The target is a DUF4189 domain-containing protein from Alteromonadales.

Target sequence: MNKFKVVILVAVSFLFGCASTQEAPENLDKYSRNVKATFASYKSITKPHKAFAVAKFNRRDFSGFGYSYPTIKQAENRAIDECQERALKYRDDIKCFIYHSE

Starting binder, a 64-residue minibinder: EDYDVVEEEYFGNEADFKAFIDELEADPDRDVQIHGHEDGDETEYLIFVDDGDESIKYQVRVRR

Here is the predicted structure of the unmutated complex.
Amino acid sequence: MNKFKVVILVAVSFLFGCASTQEAPENLDKYSRNVKATFASYKSITKPHKAFAVAKFNRRDFSGFGYSYPTIKQAENRAIDECQERALKYRDDIKCFIYHSE
Amino acid sequence: EDYDVVEEEYFGNEADFKAFIDELEADPDRDVQIHGHEDGDETEYLIFVDDGDESIKYQVRVRR
Repeated sequence: MNKFKVVILVAVSFLFGCASTQEAPENLDKYSRNVKATFASYKSITKPHKAFAVAKFNRRDFSGFGYSYPTIKQAENRAIDECQERALKYRDDIKCFIYHSE
Repeated sequence: EDYDVVEEEYFGNEADFKAFIDELEADPDRDVQIHGHEDGDETEYLIFVDDGDESIKYQVRVRR
């Protein structure tokens, strides 16, 4: 029954490979009111490139964003730096990640 | 989600801005989120304050 095992393993491996992408939340519903309000303000910004970073930590969540940068990567770096700077005031193990960029 | 824009402020120097922030952050139960964007010789800050009862949005410009 060799044809079955190879096909199944390949399919599982392929899906697992795709599933190895970082899990980003589909929305910010479980984040603090401050983070949600900050994201609403971020969305209204029309000066590309921009990026928004978040971290969830119990009831004290964090965010950072940048806009009007020459590249998406520069905007993302700014967003992460701002978010991490805020988080470091509380703990050094809180890790921000990019939620949105364009 | 519905924040009232309560206050727009201008500070002619960073020391005055820092004093304003220090007073906001003096209460450990107050969640203060500060986001800055440099714009020439000024920085624009968006500041979101939530103490569980009230939520306030500040839009501030500071001359560096």

All structures and binding effects here are computed, and only experiments could confirm them.

## Design 1

Is p.Asp31Gln predicted to compromise binding relative to the starting design? Yes, it is. The binder's Asp31, on strand 3, forms a salt bridge with the target's Arg60 and a backbone hydrogen bond to its Asn34, resting against both. Glutamine is longer and uncharged, so losing the salt bridge is a plausible cause, though the variant cannot be placed reliably on the target. The starting design remains the incumbent, the best so far.

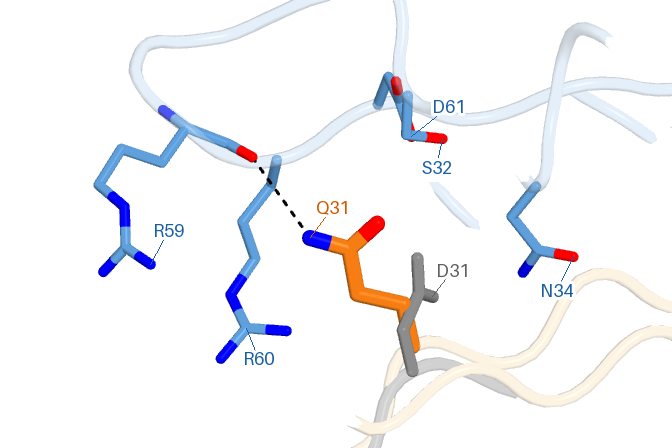
The p.Asp31Gln site near target Asn34 and Arg60, with the old side chain gray, the new one orange and target residues blue. Here and below, any dashes link polar atoms that lie close in one sampled model; some don't hold up in repeat predictions, and the text doesn't count them.

## Design 2

For predicted binding, is p.Val49Ala an upgrade or a downgrade? Neither; it is a sideways move. Valine and alanine at this strand 4 position both just graze the target's Asn34, so the smaller side chain apparently gives up little. The incumbent stays.

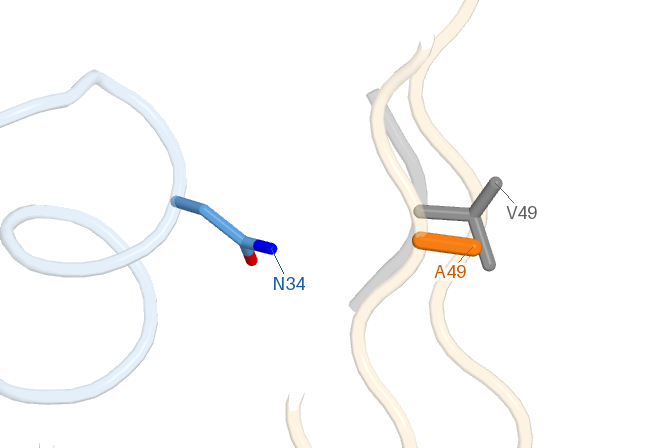
The p.Val49Ala site beside target Asn34.

## Design 3

With p.Asp31Tyr, p.Gly36Ser, p.His37Gly and p.Phe48Tyr, is the binder expected to be stronger or weaker than the incumbent? Much weaker, with no dependable binding mode, so the set is dropped. Besides removing Asp31's charge, it alters Gly36, whose backbone hydrogen-bonds to the target's Arg78 and Glu82, and strips away the His37 ring that lies against target Tyr67. It also adds a hydroxyl to Phe48, which sits against the target's Ala37, Thr38 and Ser41. No one substitution can be blamed.

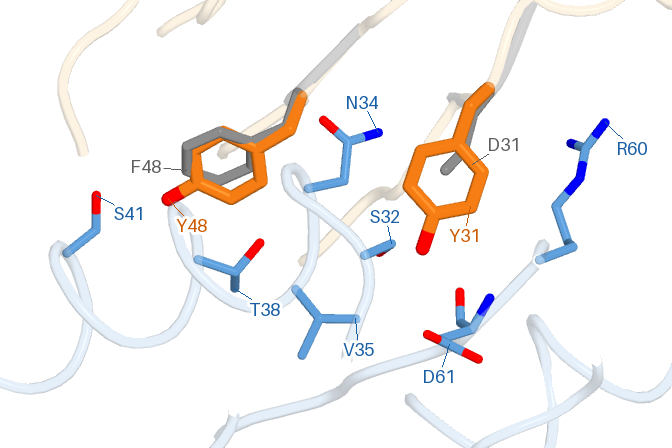
The p.Asp31Tyr and p.Phe48Tyr sites, overlaid on the incumbent's pose, near target Asn34, Thr38, Ser41 and Arg60.

## Design 4

Does p.Glu25Asp count as a gain, a loss or neutral for modelled binding? Neutral. Glu25, on the binder's first helix, pairs with the target's Lys89, and the shorter aspartate pairs with both Lys89 and Arg86. Binder Arg30 gains a backbone hydrogen bond to target Arg60, while binder Asp31 stops packing against that arginine. Either acid seems to suit this basic patch, and Glu25 is retained.

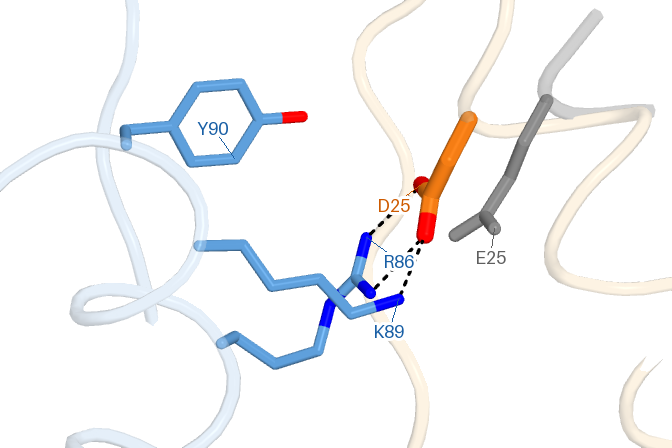
The p.Glu25Asp site with target Arg86, Lys89 and Tyr90.

## Design 5

What impact do p.Glu25Pro, p.Asp31Gly, p.Ile34Tyr and p.Ser55Val have on predicted binding strength? It decreases, and the docking becomes uncertain. The acids that paired with the target's Lys89 and Arg60 are both gone, and proline may also distort the helix. The binder's Ile34 and Ser55 had only fringe contacts, which makes the lost charges the likelier, though unproven, cause. Nothing carries forward.

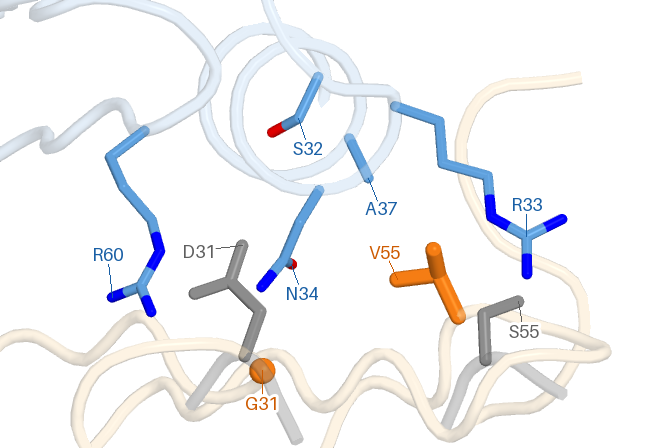
The p.Asp31Gly and p.Ser55Val sites near target Arg33, Asn34, Ala37 and Arg60.

## Design 6

Does p.Tyr3Glu compromise computed binding relative to the incumbent? No, it roughly matches it. Tyr3, in the binder's N-terminal loop, leans on the target's Arg33 and Ala37 and hydrogen-bonds to its Asn34, whereas glutamate makes no lasting contact. The contacts do not explain why this costs so little. Tyr3 stays.

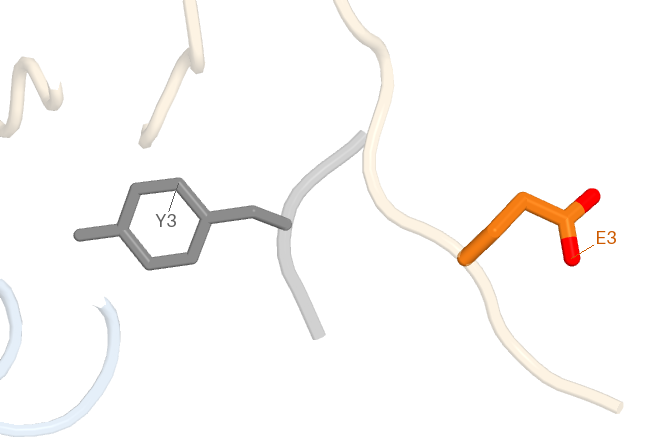
The p.Tyr3Glu site, with the old binder overlaid on the new pose and no target residue near enough to draw.

## Design 7

Is p.His37Ile an upgrade or a downgrade for predicted binding? A downgrade, and the variant has no well-defined position on the target. His37, on the binder's strand 3, packs against target Tyr67. A flat ring may fit against that tyrosine better than branched isoleucine does. The histidine is kept.

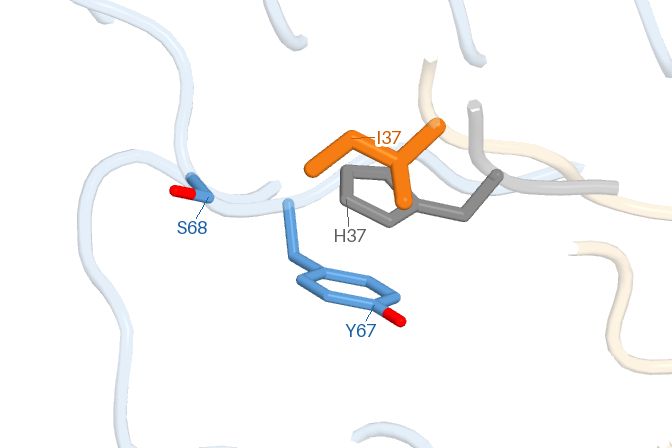
The p.His37Ile site beside target Tyr67 and Ser68.

## Design 8

Which better describes the variant with p.Asp31Ser, p.Ile34Met, p.His35Asn and p.Gly36Ser: a stronger or a weaker predicted binder? A far weaker one, with no trustworthy pose, and it is set aside. All these changes fall on strand 3. The binder's His35 nestles among the target's Thr38, Ser63, Phe65 and Glu82, hydrogen-bonding to Ser63 and Glu82. Asparagine can make hydrogen bonds but lacks the ring's packing surface. Since Asp31's charge goes too and Gly36 gains a side chain, the causes cannot be separated.

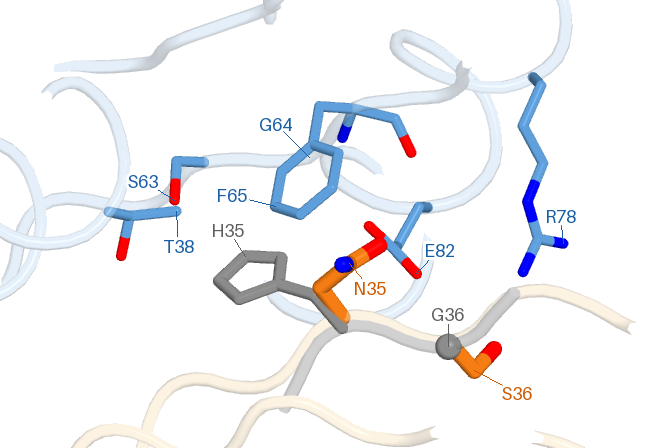
The p.His35Asn and p.Gly36Ser sites, overlaid on the incumbent's pose, near target Ser63, Phe65, Arg78 and Glu82.

## Design 9

Do p.Glu25Val, p.Gln33Met, p.Phe48Arg and p.Val49Asp add up to a gain, a loss or no change in expected binding? A large loss, with no credible complex. Valine cannot keep the salt bridge to the target's Lys89, and methionine lacks the amide with which binder Gln33 hydrogen-bonds to the backbone of target Asp61. Two hydrophobic strand 4 residues also become charged, including Phe48, which packs on a target helix. Any of these could contribute, and the incumbent stands.

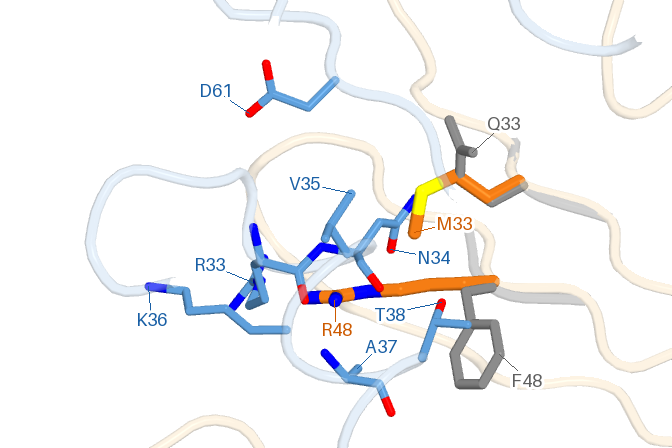
The p.Phe48Arg and p.Gln33Met sites, overlaid on the incumbent's pose, near target Asn34, Ala37, Thr38 and Asp61.

## Design 10

How does p.Gln33Asp affect predicted binding strength? It increases greatly. On the binder's strand 3, aspartate keeps glutamine's packing against target Asn34 but gives up the hydrogen bond to the backbone of target Asp61. New hydrogen bonds appear elsewhere: binder Tyr3 to the backbone of target Arg33, binder Arg30 to target Arg60 through the backbone, and binder His35 to target Thr38.

The shorter side chain may let the whole strand settle more closely. Its negative charge may also suit the nearby target Arg86, although no salt bridge forms in this model. This design becomes the incumbent.

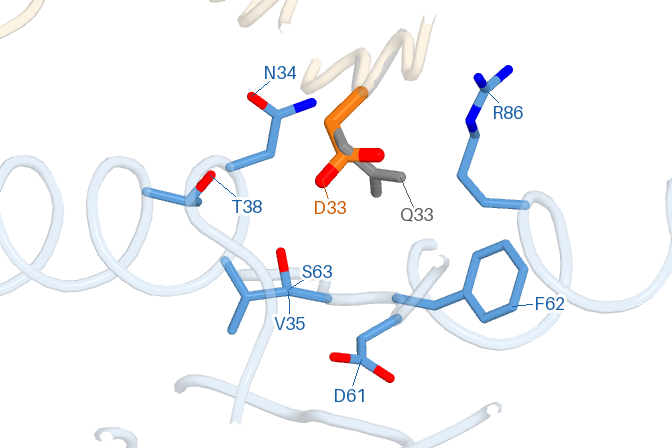
The p.Gln33Asp site with target Asn34, Thr38, Asp61 and Arg86.

## Design 11

Is p.Asp50Ile expected to compromise binding relative to the new incumbent? Yes, severely. Asp50, on the binder's strand 4, lies against the target's Arg33. Isoleucine touches both that arginine and target Asn34, but binder Tyr3 loses its packing on Arg33 and its hydrogen bonds to the backbone of both residues.

Tyr3's contacts were dispensable in design 6, so their loss may not be the whole story. Replacing an acid with a hydrophobic group beside an arginine probably matters as well. Asp50 is retained.

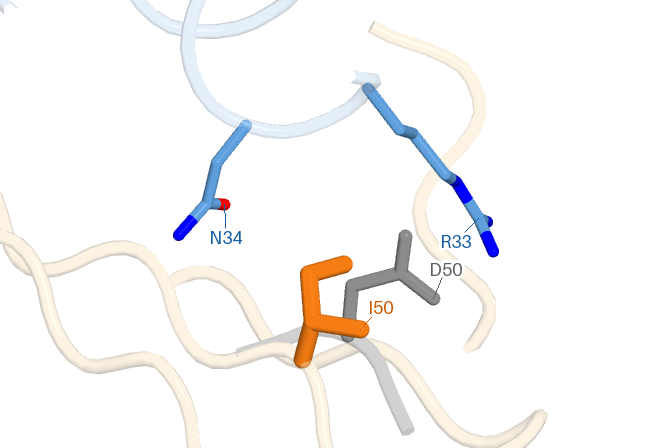
The p.Asp50Ile site beside target Arg33 and Asn34.

## Design 12

Taken together, are p.Asp2Tyr, p.Asp41Asn, p.Phe48Met and p.Val49Ala an upgrade or a downgrade for modelled binding? An upgrade. Flexible Met48 preserves phenylalanine's packing on the target's Asn34, Ala37 and Thr38, along with the backbone hydrogen bond to Asn34. Binder positions 2 and 49 still only brush the target, and loop position 41 still has no persistent contact.

Elsewhere, binder Glu1 now packs and forms a salt bridge with target Arg33, while binder His35 loses its hydrogen bond to target Thr38. The new charge pair may help, but no single substitution can take the credit; p.Val49Ala alone was neutral in the starting design. All four carry forward in the new incumbent.

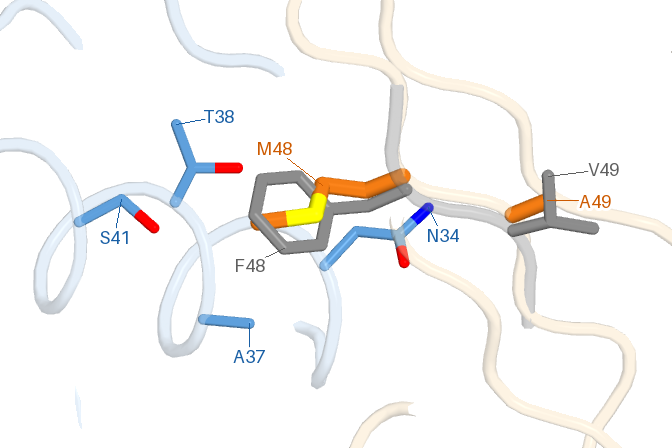
The p.Phe48Met and p.Val49Ala sites near target Asn34, Ala37, Thr38 and Ser41.

## Design 13

Do p.Asp29Glu, p.Ile34His, p.Glu44Leu and p.Leu46Ser make a stronger or a weaker predicted binder? A much weaker one. On the binder's strand 4, small, polar Ser46 loses leucine's packing against target Phe65, and Leu44 loses glutamate's faint touch on target Tyr67. Binder positions 29 and 34 keep their contacts with the target's Arg60 and Arg86, respectively.

Binder Asp33 gains a salt bridge to target Arg86, but binder Asp50 loses its own to target Arg33, and binder Met48 leaves target Thr38. Weakened hydrophobic packing is a reasonable suspect, though it is not tested alone. The set is discarded.

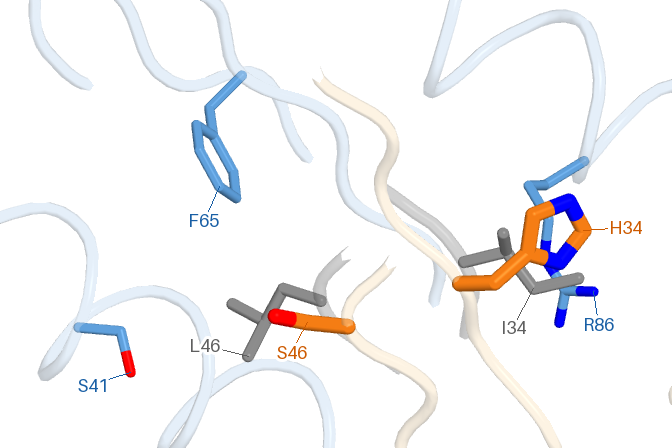
The p.Ile34His and p.Leu46Ser sites with target Ser41, Phe65 and Arg86.

## Design 14

Is p.Ser55Leu a gain, a loss or neutral for computed binding? Neutral. On the binder's strand 5, serine's hydrogen bond to target Arg33 gives way to leucine packing on target Arg33 and Ala37. Binder Tyr2 settles against the target's Ala37 and Ala40, and binder Glu44 hydrogen-bonds to target Tyr67. However, binder Glu1 loses its salt bridge to target Arg33 and its packing there and on Lys36. The trades appear to cancel, and Ser55 stays.

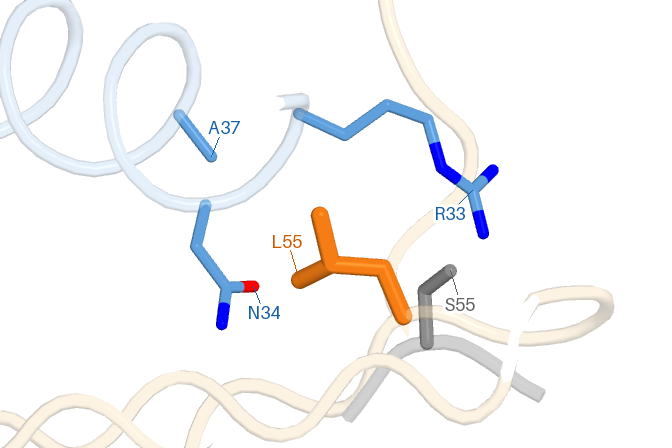
The p.Ser55Leu site near target Arg33, Asn34 and Ala37.

## Design 15

What do p.Glu1Phe, p.Glu25Asp, p.Asp31Ser and p.His35Arg do to expected binding strength? It falls sharply, and no convincing pose remains. The binder loses the Glu1 charge that paired with the target's Arg33 and Lys36, and the Asp31 side chain that lay against target Arg60. A long arginine may also fit poorly in His35's niche by target Phe65 and Glu82. Earlier, p.Glu25Asp was tolerated, which points toward the other substitutions. The incumbent holds.

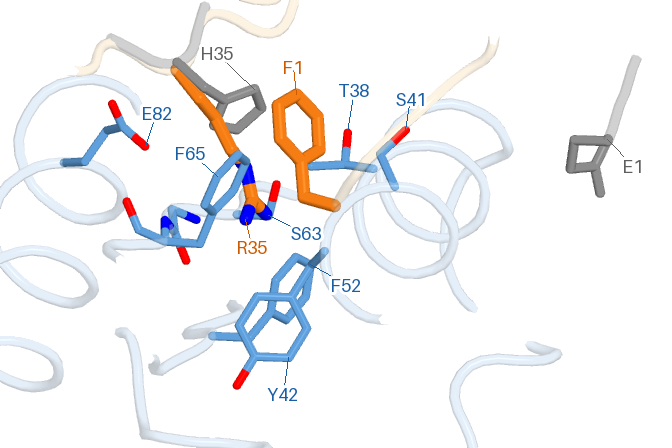
The p.His35Arg and p.Glu1Phe sites, overlaid on the incumbent's pose, with target residues including Thr38, Ser63, Phe65 and Glu82.

## Design 16

Does p.Glu1Phe alone compromise predicted binding relative to the incumbent? Yes, it does. The binder's terminal glutamate packs and forms salt bridges with the target's Arg33 and Lys36, while phenylalanine finds no stable contact. Here the charge pairing seems to be lost with nothing in return. The drop is smaller than in design 15, suggesting that other substitutions there also hurt. Glu1 is kept.

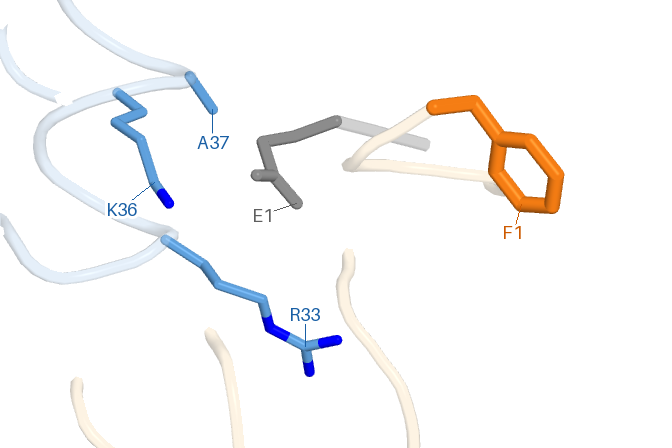
The p.Glu1Phe site near target Arg33, Lys36 and Ala37.

## What the predictions favor

The best overall is design 12, which carries p.Asp2Tyr, p.Gln33Asp, p.Asp41Asn, p.Phe48Met and p.Val49Ala. It is predicted to bind far better than the start, with a confidently modelled interface.

Final sequence: EYYDVVEEEYFGNEADFKAFIDELEADPDRDVDIHGHEDGNETEYLIMADDGDESIKYQVRVRR

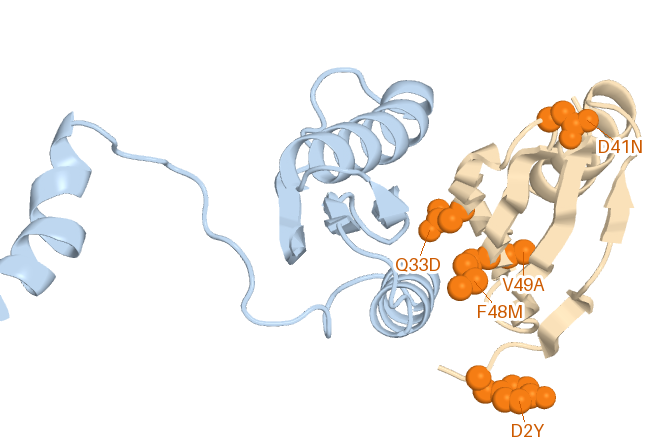
The whole final complex, with the target pale blue, the binder pale orange and side chains that differ from the start as orange spheres.

The predictions favor acidic binder residues facing the target's basic ones: Glu1 and Asp50 at target Arg33, with Glu1 also reaching Lys36; Asp31 beside target Arg60; and either acid at position 25 near target Arg86 and Lys89. Aspartate at binder position 33 gives the clearest single improvement.

Binder strands 3 and 4 carry the center of the interface. The favored pattern is His35 among target Thr38, Ser63, Phe65 and Glu82, Gly36 bonding through its backbone to target Arg78 and Glu82, and the His37 ring against target Tyr67. Hydrophobic side chains belong at binder position 46, against target Phe65, and at 48, where methionine or phenylalanine covers target Ala37 and Thr38. The evidence for binder positions 35, 36, 46 and 48 comes only from contacts and grouped substitutions.

Binder positions 3, 49 and 55 tolerate the single changes tried. The predictions argue against removing the acid at binder positions 1, 31 or 50, replacing the ring at 37 and, more tentatively, making 46 small and polar or 48 charged.